The starting design is an antibody Fv modelled against a bacterial carboxymuconolactone decarboxylase-like domain-containing protein. Every structure and outcome here is a computed prediction, plausible but untested by experiment.

Target sequence: MGEQTALNQKRMELLKKFRSAAPDFMAAEFGVLQKVYSEGALAVKVKRLMSLAIALRAGCINCILSQTQYALDAGATREEILETIEVVVAMSGTTGIAESLRVIEYLDEQGKL

Starting design: VH: QVQLQESGPGLVAPSQSLSITCTVSGFSLTDYIINWVRQPPGKGLEWLGMILRNGDIYYNSALKSRLSISKDNSKSQVFLKMNSLHTDDTARYYCARVYGDEKEYWGQGTTVTVSS VL: DIVLTQSPASLSASVGETVTITCRASGNEYIDLAWYQQKQGKSPQLLVYYANDLEDGVPSRFSGSGSGTQYSLKINSLQPDDFGSYYCQHYNSYATFGGGTKLEIK

Co-folded model of the target and the binder:
């Protein structure tokens, strides 16, 4: 199992523990996320790519891994993910490259690079 | 002993309202989430909504305009009301207890038939 | 809203066989994926929650797997008591059930 895949699996397991510990709070939070990630003026795929860009800019490891997977689940192609990274690098320079290496490794581990 | 029991009208005319009461025992409604689910004859399960421990309510978006869920913690009762009934609302109606990773309990359900 | 697509819609199998039922989600939100069993005339019973955690009292021959948009329920060494309908359910601030899979004795 690849390193980024293992980190994402740990994130999902810890999220289960959080949901069990605070189900009322987590239900409210998921409700907000459900409204945001519904089809609207922007397709869900576009919203997930925007979220990946935000995660890369913030340097949030868990966010980068989850939003990469959510983009793939929403039908984002390898090319669309790489182009999103290009936007991040244009706005962020070498920090954007460094953070994006996590996406590159994750895609490679999934056989999607 | 955790138990949930649904009580409803049985037969209701179209365009009228449906009221079902879920009476619970063996736990407090301040500690658990209650879900409502229905099942038309020979068909699958359909989630209707839920009421959280704090009283916040979430509804099935397709039915939201016709549904109302409430509870009375002191009477250990949860209420489901549905307005403007159609024959398609004929179903077995269930309530279920949910919280975190604790064991889930379902009532036996009550059948409501919507017919002239 | 998330749509859950279960397959197959029906399945015939013999006692002792191993079967797999699948559930695909139309979206990738924070999915609490559960599996329910329903025998004719009875209330649904939770088997699996959080994709792969067994409810108390569920035999270990049941197992859930998957994440994201693809999930499976595997039943090893089918017993006579395992025949009935199976539903996947997505759960967060709302819930959605899959269309169901009827598992019948061959």
């Amino acid at each position: 199992m690849g390193e980024q895949t293992a980190l994402n699996q740990k994130r999902m397991e810890l999220l289960k523990k959080f949901r069990s510990a605070a189900p009322d709070f987590m239900a409210a939070e998921f409700g907000v996320l459900q409204k945001v990630y519904s089809e609207g003026a922007l397709a869900v795929k576009v919203k997930r790519l925007m979220s990946l860009a935000i995660a890369l800019r913030a340097g949030c490891i868990n966010c980068i891994l989850s939003q990469t997977q959510y983009a793939l689940d929403a039908g984002a192609t390898r090319e669309e993910i790489l182009e999103t990274i290009e936007v991040v690098v244009a706005m962020s320079g070498t920090t954007g490259i460094a953070e994006s290496l996590r996406v590159i490794e994750y895609l490679d581990e999934q056989g999607k690079l | 002993q955790v138990q949930l029991q649904e009580s409803g009208p049985g037969l209701v005319a179209p365009s009228q309202s449906l009221s079902i009461t879920c009476t619970v025992s063996g736990f407090s409604l301040t500690d658990y989430i209650i879900n409502w689910v229905r099942q038309p004859p020979g068909k699958g399960l359909e989630w209707l909504g839920m009421i959280l421990r704090n009283g916040d309510i979430y509804y099935n978006s397709a039915l939201k305009s016709r549904l109302s869920i409430s509870k009375d913690n002191s009477k250990s009762q949860v209420f489901l009301k549905m307005n403007s009934l159609h024959t398609d609302d004929t179903a077995r109606y269930y309530c279920a207890r949910v919280y975190g990773d604790e064991k889930e309990y379902w009532g036996q359900g009550t059948t409501v038939t919507v017919s002239s | 809203d998330i749509v859950l697509t279960q397959s197959p819609a029906s399945l015939s199998a013999s006692v002792g066989e191993t079967v797999t039922i699948t559930c695909r989600a139309s979206g990738n939100e924070y999915i609490d994926l559960a599996w329910y069993q329903q025998k004719q005339g009875k209330s649904p019973q939770l088997l699996v929650y959080y994709a792969n955690d067994l409810e108390d009292g569920v035999p270990s021959r049941f197992s859930g797997s998957g994440s994201g948009t693809q999930y499976s329920l595997k039943i090893n060494s089918l017993q006579p008591d395992d025949f009935g309908s199976y539903y996947c359910q997505h759960y967060n601030s709302y819930a959605t059930f899959g269309g169901g899979t009827k598992l019948e004795i061959k």

Residues are numbered sequentially along each chain, and binder residues are marked VH or VL. The Fv sits on a mostly helical surface. VH covers target S20, P23 and D24, while VL reaches from target L15, K16 and R19 across F30 and Q34 to R48 and Y70. Each variant is built from and compared with the reference, the best design so far, beginning with this one.

## VH 58, VL 53 and VL 93

Q: This variant changes Y to L at VH position 58, D to N at VL position 53 and S to N at VL position 93. The tyrosine grazes target A27 and A28, the aspartate forms a salt bridge with target K16, and the serine hydrogen-bonds to the target G31 backbone. Does the variant hold on more tightly?

A: Seemingly not; its predicted grip loosens, and the model cannot place it reliably. Losing the charge opposite K16 may contribute, but the three effects cannot be separated.

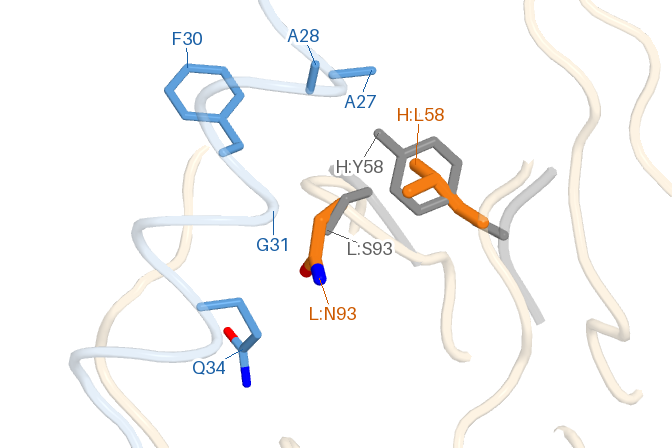
S to N at VL position 93 and Y to L at VH position 58 near target A27, A28, G31 and Q34, with old side chains gray, new ones orange and target residues blue. Only one of the repeated predictions is pictured each time, with dashes for its possible hydrogen bonds; the description keeps to bonds found in a majority of the models.

## VH 100, VL 30 and VL 50

Q: VH G100 brushes target S20 and P23. VL Y30 lies against target L15, F30, L33 and Y70, and VL Y50 against target K16 and R19. What are G to R at position 100 and Y to F at positions 30 and 50 likely to do to binding?

A: Likely nothing. Both phenylalanines keep the tyrosines' contacts, suggesting that neither hydroxyl matters much at this stage, and the arginine only skims target S20. The reference stays.

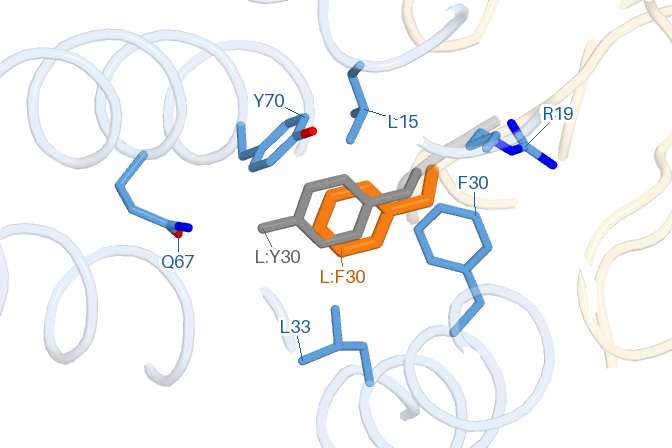
Y to F at VL position 30, with target L15, F30, L33 and Y70.

## VH 33, VH 100 and VL 31

Q: VH I33, VH G100 and VL I31 lightly touch target D24, S20/P23 and R19, respectively. Would one anticipate a drop in predicted binding from I to V at position 33, G to D at position 100 and I to L at position 31?

A: Yes, weaker binding is predicted, with no dependable pose. Such faint original contacts do not explain the loss.

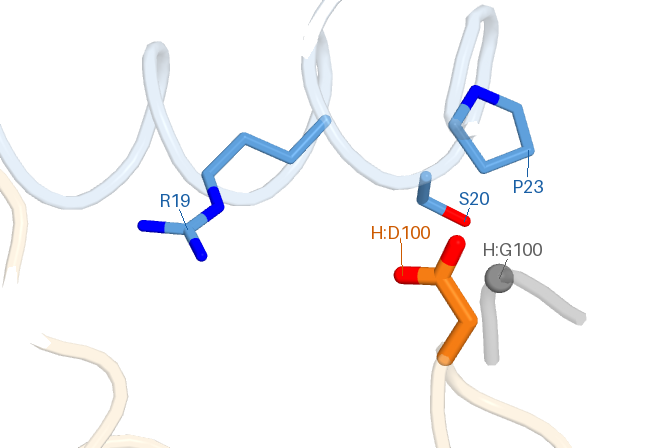
G to D at VH position 100, with target R19, S20 and P23.

## VH 53, VH 58 and VL 30

Q: Next come R to K at VH position 53, Y to R at VH position 58 and Y to A at VL position 30. The arginine pairs with target D24, VH Y58 edges target A27 and A28, and VL Y30 covers the patch around target F30. Does this variant grip more tightly?

A: Seemingly not; the modelled hold weakens and the pose is uncertain. Lysine keeps the charge but lacks arginine's broad bonding group, and alanine cannot cover what a ring does. Any of the three could be responsible.

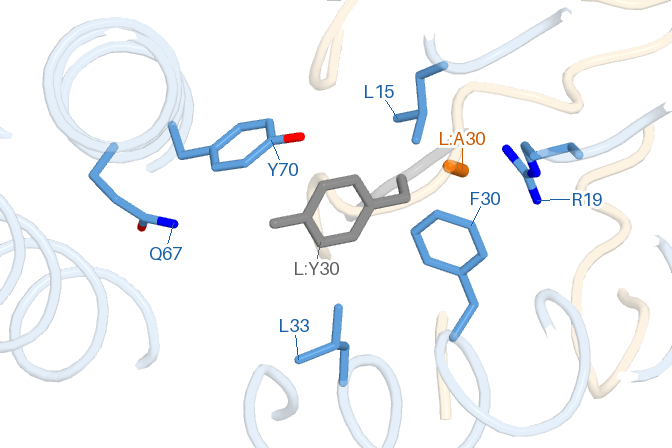
Y to A at VL position 30, with target L15, F30, L33 and Y70.

## VH 58

Q: VH Y58 makes only glancing contact with target A27 and A28. What is Y to G at position 58 likely to do to binding?

A: Likely diminish it, and no trustworthy pose emerges. This lone substitution shows that a light contact can mark an important position. The ring may shield the target's small alanines or support its own loop, which glycine would make more flexible.

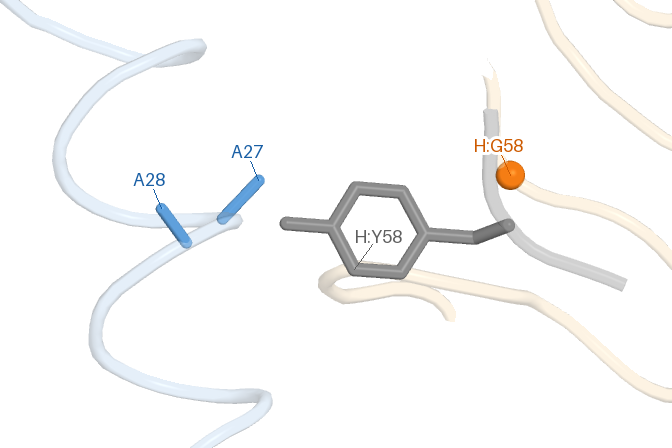
Y to G at VH position 58, with target A27 and A28.

## VL 55, 91 and 93

Q: VL E55 and Y91 have no lasting target contact, while VL S93 bonds to the target G31 backbone. Would one anticipate poorer predicted binding from E to A at position 55, Y to R at position 91 and S to A at position 93?

A: No; far better binding is expected, and this becomes the reference. VL R91 makes a backbone hydrogen bond with target R19, VL A93 sits lightly by target A27, G31 and Q34, and VL A55 stays clear. VH gains packing on target P23 and A27, while VL Y30 leaves target L33 and VL N52 loses its bond to target K16. The whole Fv may be seated better, though no single substitution can take credit.

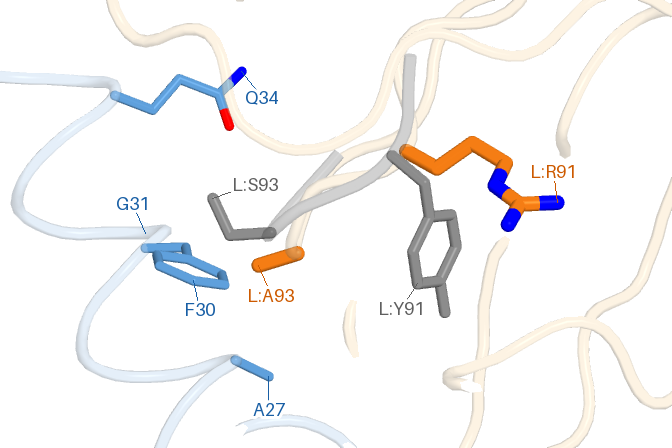
S to A at VL position 93 and Y to R at VL position 91, with target A27, F30, G31 and Q34.

## VH 54, VL 27 and VL 30

Q: VH N54 rests on target D24 and makes a backbone hydrogen bond with it. VL G27 grazes target Y37, and VL Y30 now leans on target M12. Do N to S at position 54, G to S at position 27 and Y to L at position 30 tighten the hold?

A: Seemingly not; the predicted grip stays similar, and the reference stands. VH S54 keeps the backbone bond, VL S27 bonds to the target Y37 backbone, and VL L30 has no stable contact. Gains and losses may cancel.

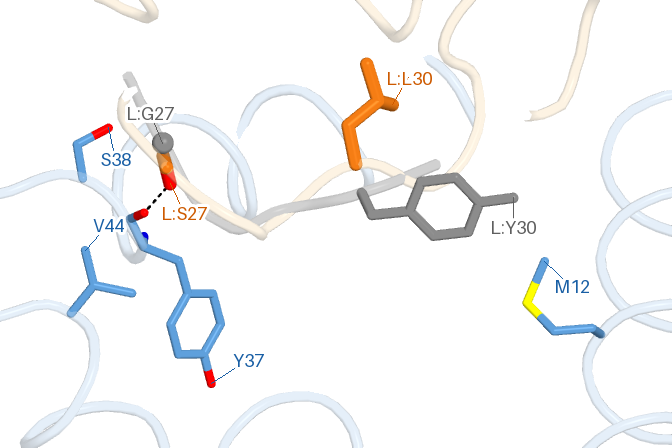
Y to L at VL position 30 and G to S at VL position 27, with target M12 and Y37.

## VL 95

Q: VL A95 makes no persistent contact with the target. What is A to S at position 95 likely to do to binding?

A: Likely enhance it, so the serine is carried forward. It stays off the target too, but VL A93 gains a backbone hydrogen bond with target Q34 as VL I2 loses its packing there. The benefit is presumably indirect, perhaps through the shape of CDR-L3.

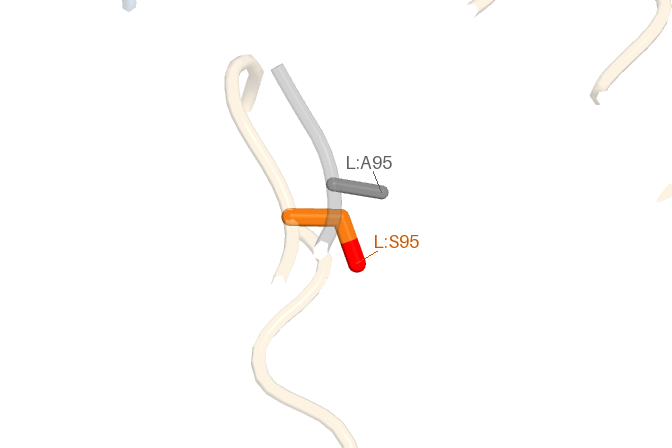
A to S at VL position 95, with no target residue close enough to draw.

## VL 29 and 50

Q: VL E29 lies against target L33 and Q34. VL Y50 rests on target K16 and hydrogen-bonds to target R19. Would one anticipate a fall in modelled binding from E to D at position 29 and Y to H at position 50?

A: Yes, much weaker binding is predicted. VL D29 only skims target Q34, R48 and Y70, and VL H50 keeps target K16 but loses R19. Both side chains are shorter and may lack the necessary reach.

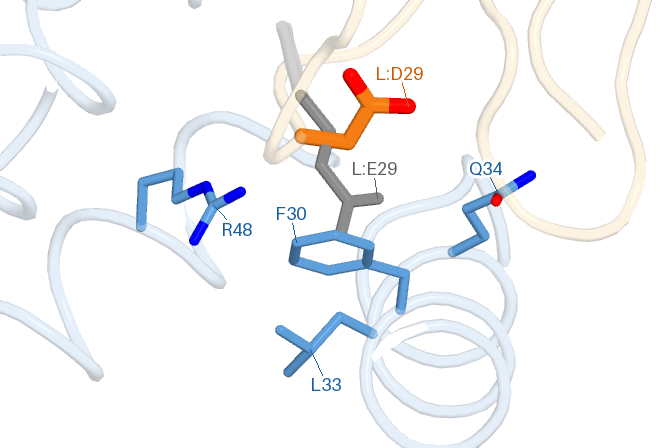
E to D at VL position 29, with target F30, L33, Q34 and R48.

## VH 58 and VL 32

Q: VH Y58 still brushes target A27 and A28, and VL D32 forms a salt bridge with target R19. Does a variant with Y to H at position 58 and D to S at position 32 hold on more tightly?

A: Seemingly not; its predicted grip loosens greatly, without a reliable pose. Serine cannot balance R19's charge, and histidine is a smaller, more polar ring. Either or both may hurt.

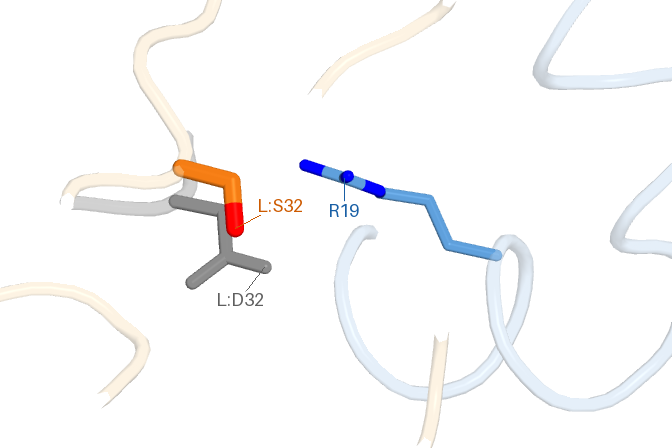
D to S at VL position 32, with target R19.

## VH 58 and VL 30

Q: VH Y58 sits at the edge of target A27 and A28, while VL Y30 no longer touches the target consistently. What are Y to F at position 58 and Y to H at position 30 likely to do to binding?

A: Likely enhance it, and both enter the reference. VH F58 and VH Y99 now pack against target A27, and VL H30 against target Y70. A ring without a hydroxyl plausibly suits alanine's methyl group, and histidine may fit better beside Y70, but their shares are unknown.

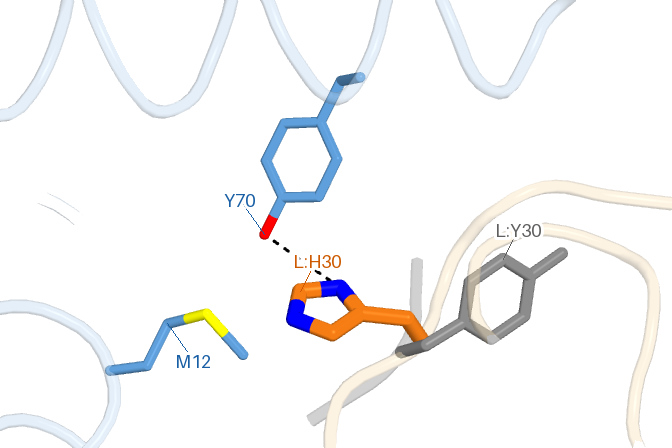
Y to H at VL position 30, with target M12 and Y70.

## VL 92 and 94

Q: VL N92 rests on target F30 and makes a backbone hydrogen bond with target R19. VL Y94 spans target G31, Q34 and K35. Would one anticipate poorer predicted binding from N to G at position 92 and Y to P at position 94?

A: Yes, weaker binding is expected. The glycine merely grazes Q34, the proline keeps only a backbone bond with Q34, and VL A93 moves from target F30 to A27. Lost side-chain packing is a likely cause.

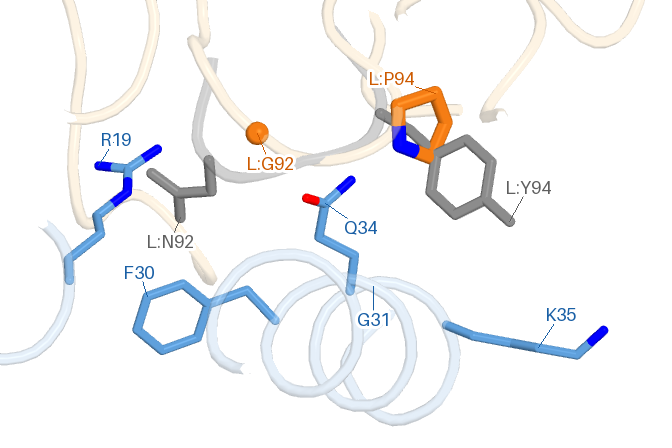
Y to P at VL position 94 and N to G at VL position 92, with target R19, F30, G31, Q34 and K35.

## VH 53 and VL 93

Q: VH R53 covers target P23 and forms a salt bridge with D24. VL A93 nestles against target F30 and bonds to Q34. Do R to A at position 53 and A to L at position 93 strengthen the hold?

A: Seemingly not; the modelled grip is far looser and the pose unresolved. Alanine gives up the salt bridge, and leucine may crowd a space suited to a small residue.

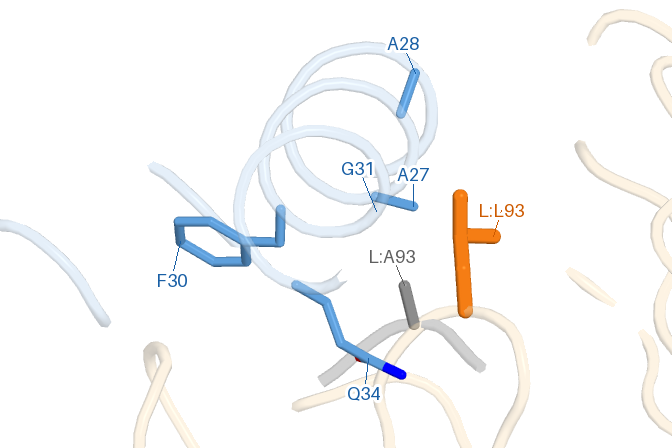
A to L at VL position 93, with target A27, F30, G31 and Q34.

## VL 53 and 94

Q: VL D53 pairs with target K16, and VL Y94 lies across target G31, Q34 and K35. What are D to Q at position 53 and Y to D at position 94 likely to do to binding?

A: Likely diminish it sharply. VL D94 gains a salt bridge with K35 but loses the ring's packing, and VL Q53 hardly reaches K16. VL N92 also loses its bond to target R19, and VL A93 its hold on target F30 and Q34. The new charge pair apparently cannot compensate.

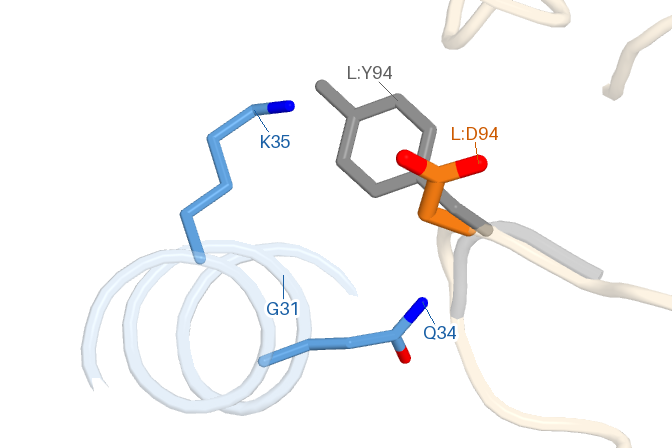
Y to D at VL position 94, with target G31, Q34 and K35.

## VL 31, 50 and 92

Q: VL I31 packs against target L15 and F30, VL Y50 meets target K16 and R19, and VL N92 meets target R19 and F30. Would one anticipate a drop in computed binding from I to E at position 31, Y to I at position 50 and N to R at position 92?

A: Yes, far weaker binding is predicted, and the model settles on no clear pose. Plausible causes include a charge on a hydrophobic patch, a lost ring and an arginine close to R19.

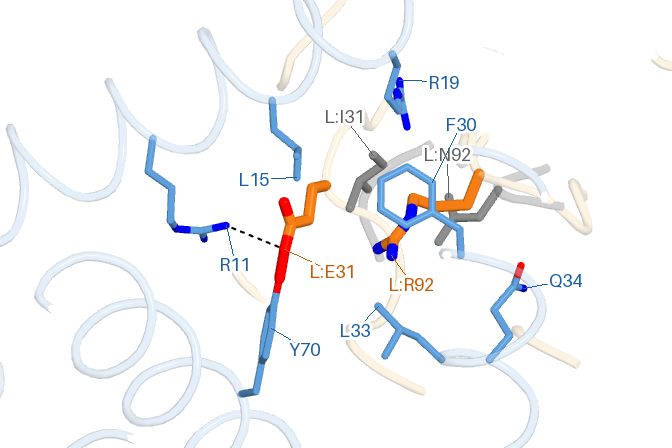
N to R at VL position 92 and I to E at VL position 31, with target L15, R19 and F30.

## VH 58, VL 28 and VL 93

Q: VH F58 rests on target A27, VL N28 hydrogen-bonds to target R48 and the Y70 backbone, and VL A93 touches target F30 and Q34. Do F to M at position 58, N to R at position 28 and A to M at position 93 give a tighter grip?

A: Seemingly not; the predicted hold is much weaker, with no credible pose. The arginine may repel R48, while the methionines replace a rigid ring and perhaps overfill a small space.

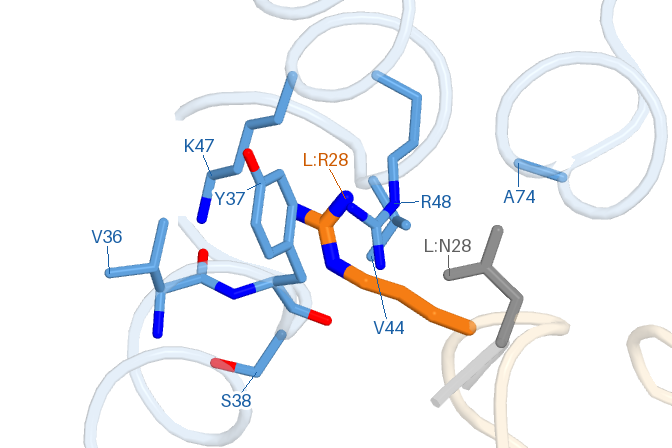
N to R at VL position 28, laid onto the earlier design's pose, with target V44, K47, R48 and A74.

## VL 50

Q: VL Y50 lies along target K16 and hydrogen-bonds to target R19. What is Y to R at position 50 likely to do to binding?

A: Likely diminish it greatly. The arginine only brushes target S20, and VL N92 loses target R19 and F30. This substitution acts alone, probably by trading a ring that fits against two basic side chains for a charge that repels them.

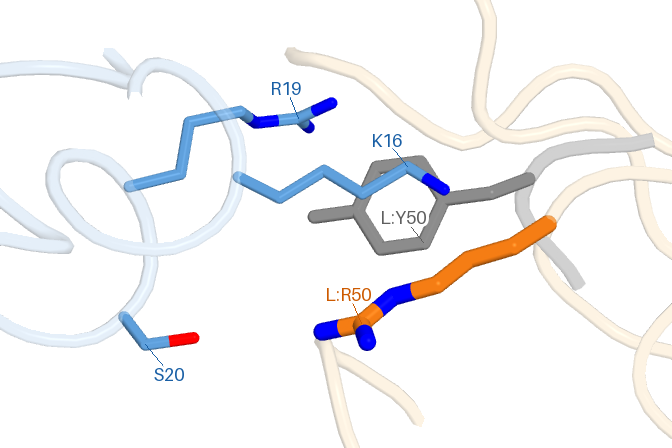
Y to R at VL position 50, with target K16, R19 and S20.

## The resulting design

The best design is the variant that introduced VH F58 and VL H30, and it also inherits VL A55, R91, A93 and S95. It is predicted to bind far better than the start, with a confidently modelled interface.

Final design: VH: QVQLQESGPGLVAPSQSLSITCTVSGFSLTDYIINWVRQPPGKGLEWLGMILRNGDIFYNSALKSRLSISKDNSKSQVFLKMNSLHTDDTARYYCARVYGDEKEYWGQGTTVTVSS VL: DIVLTQSPASLSASVGETVTITCRASGNEHIDLAWYQQKQGKSPQLLVYYANDLADGVPSRFSGSGSGTQYSLKINSLQPDDFGSYYCQHRNAYSTFGGGTKLEIK

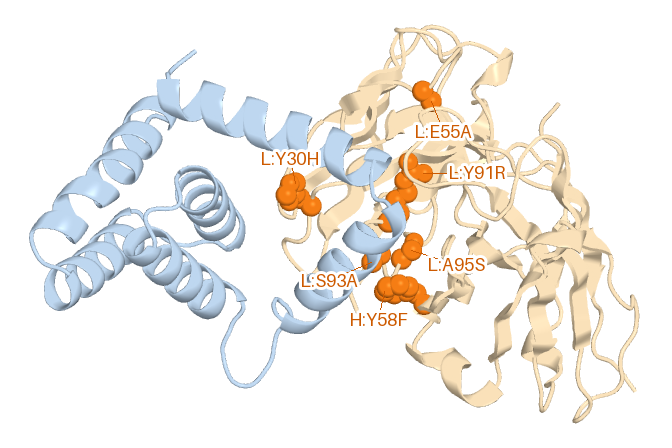
The whole final complex, with the target pale blue, the binder pale orange and the side chains that differ from the start as orange spheres.

## What the target wants

Opposite target K16 and R19, the predictions favor acidic VL D32 and D53 and a large aromatic ring at VL 50. Target D24 pairs with VH R53, target A27 suits a six-membered ring at VH 58, and target R48 meets neutral, polar VL N28. Around target L15 and F30, they favor hydrophobic VL I31, VL N92 and a small alanine at VL 93, with VL Y94 covering target G31 to K35. VL R91, H30 and S95 belong to favored variants, though only the serine's benefit is isolated.

The clearest things to avoid are arginine at VL 50 and glycine at VH 58. Variants with several substitutions also argue, less directly, against breaking the salt bridges, enlarging VL 93, removing the ring at VL 94 or placing a charge at VL 28 or 31.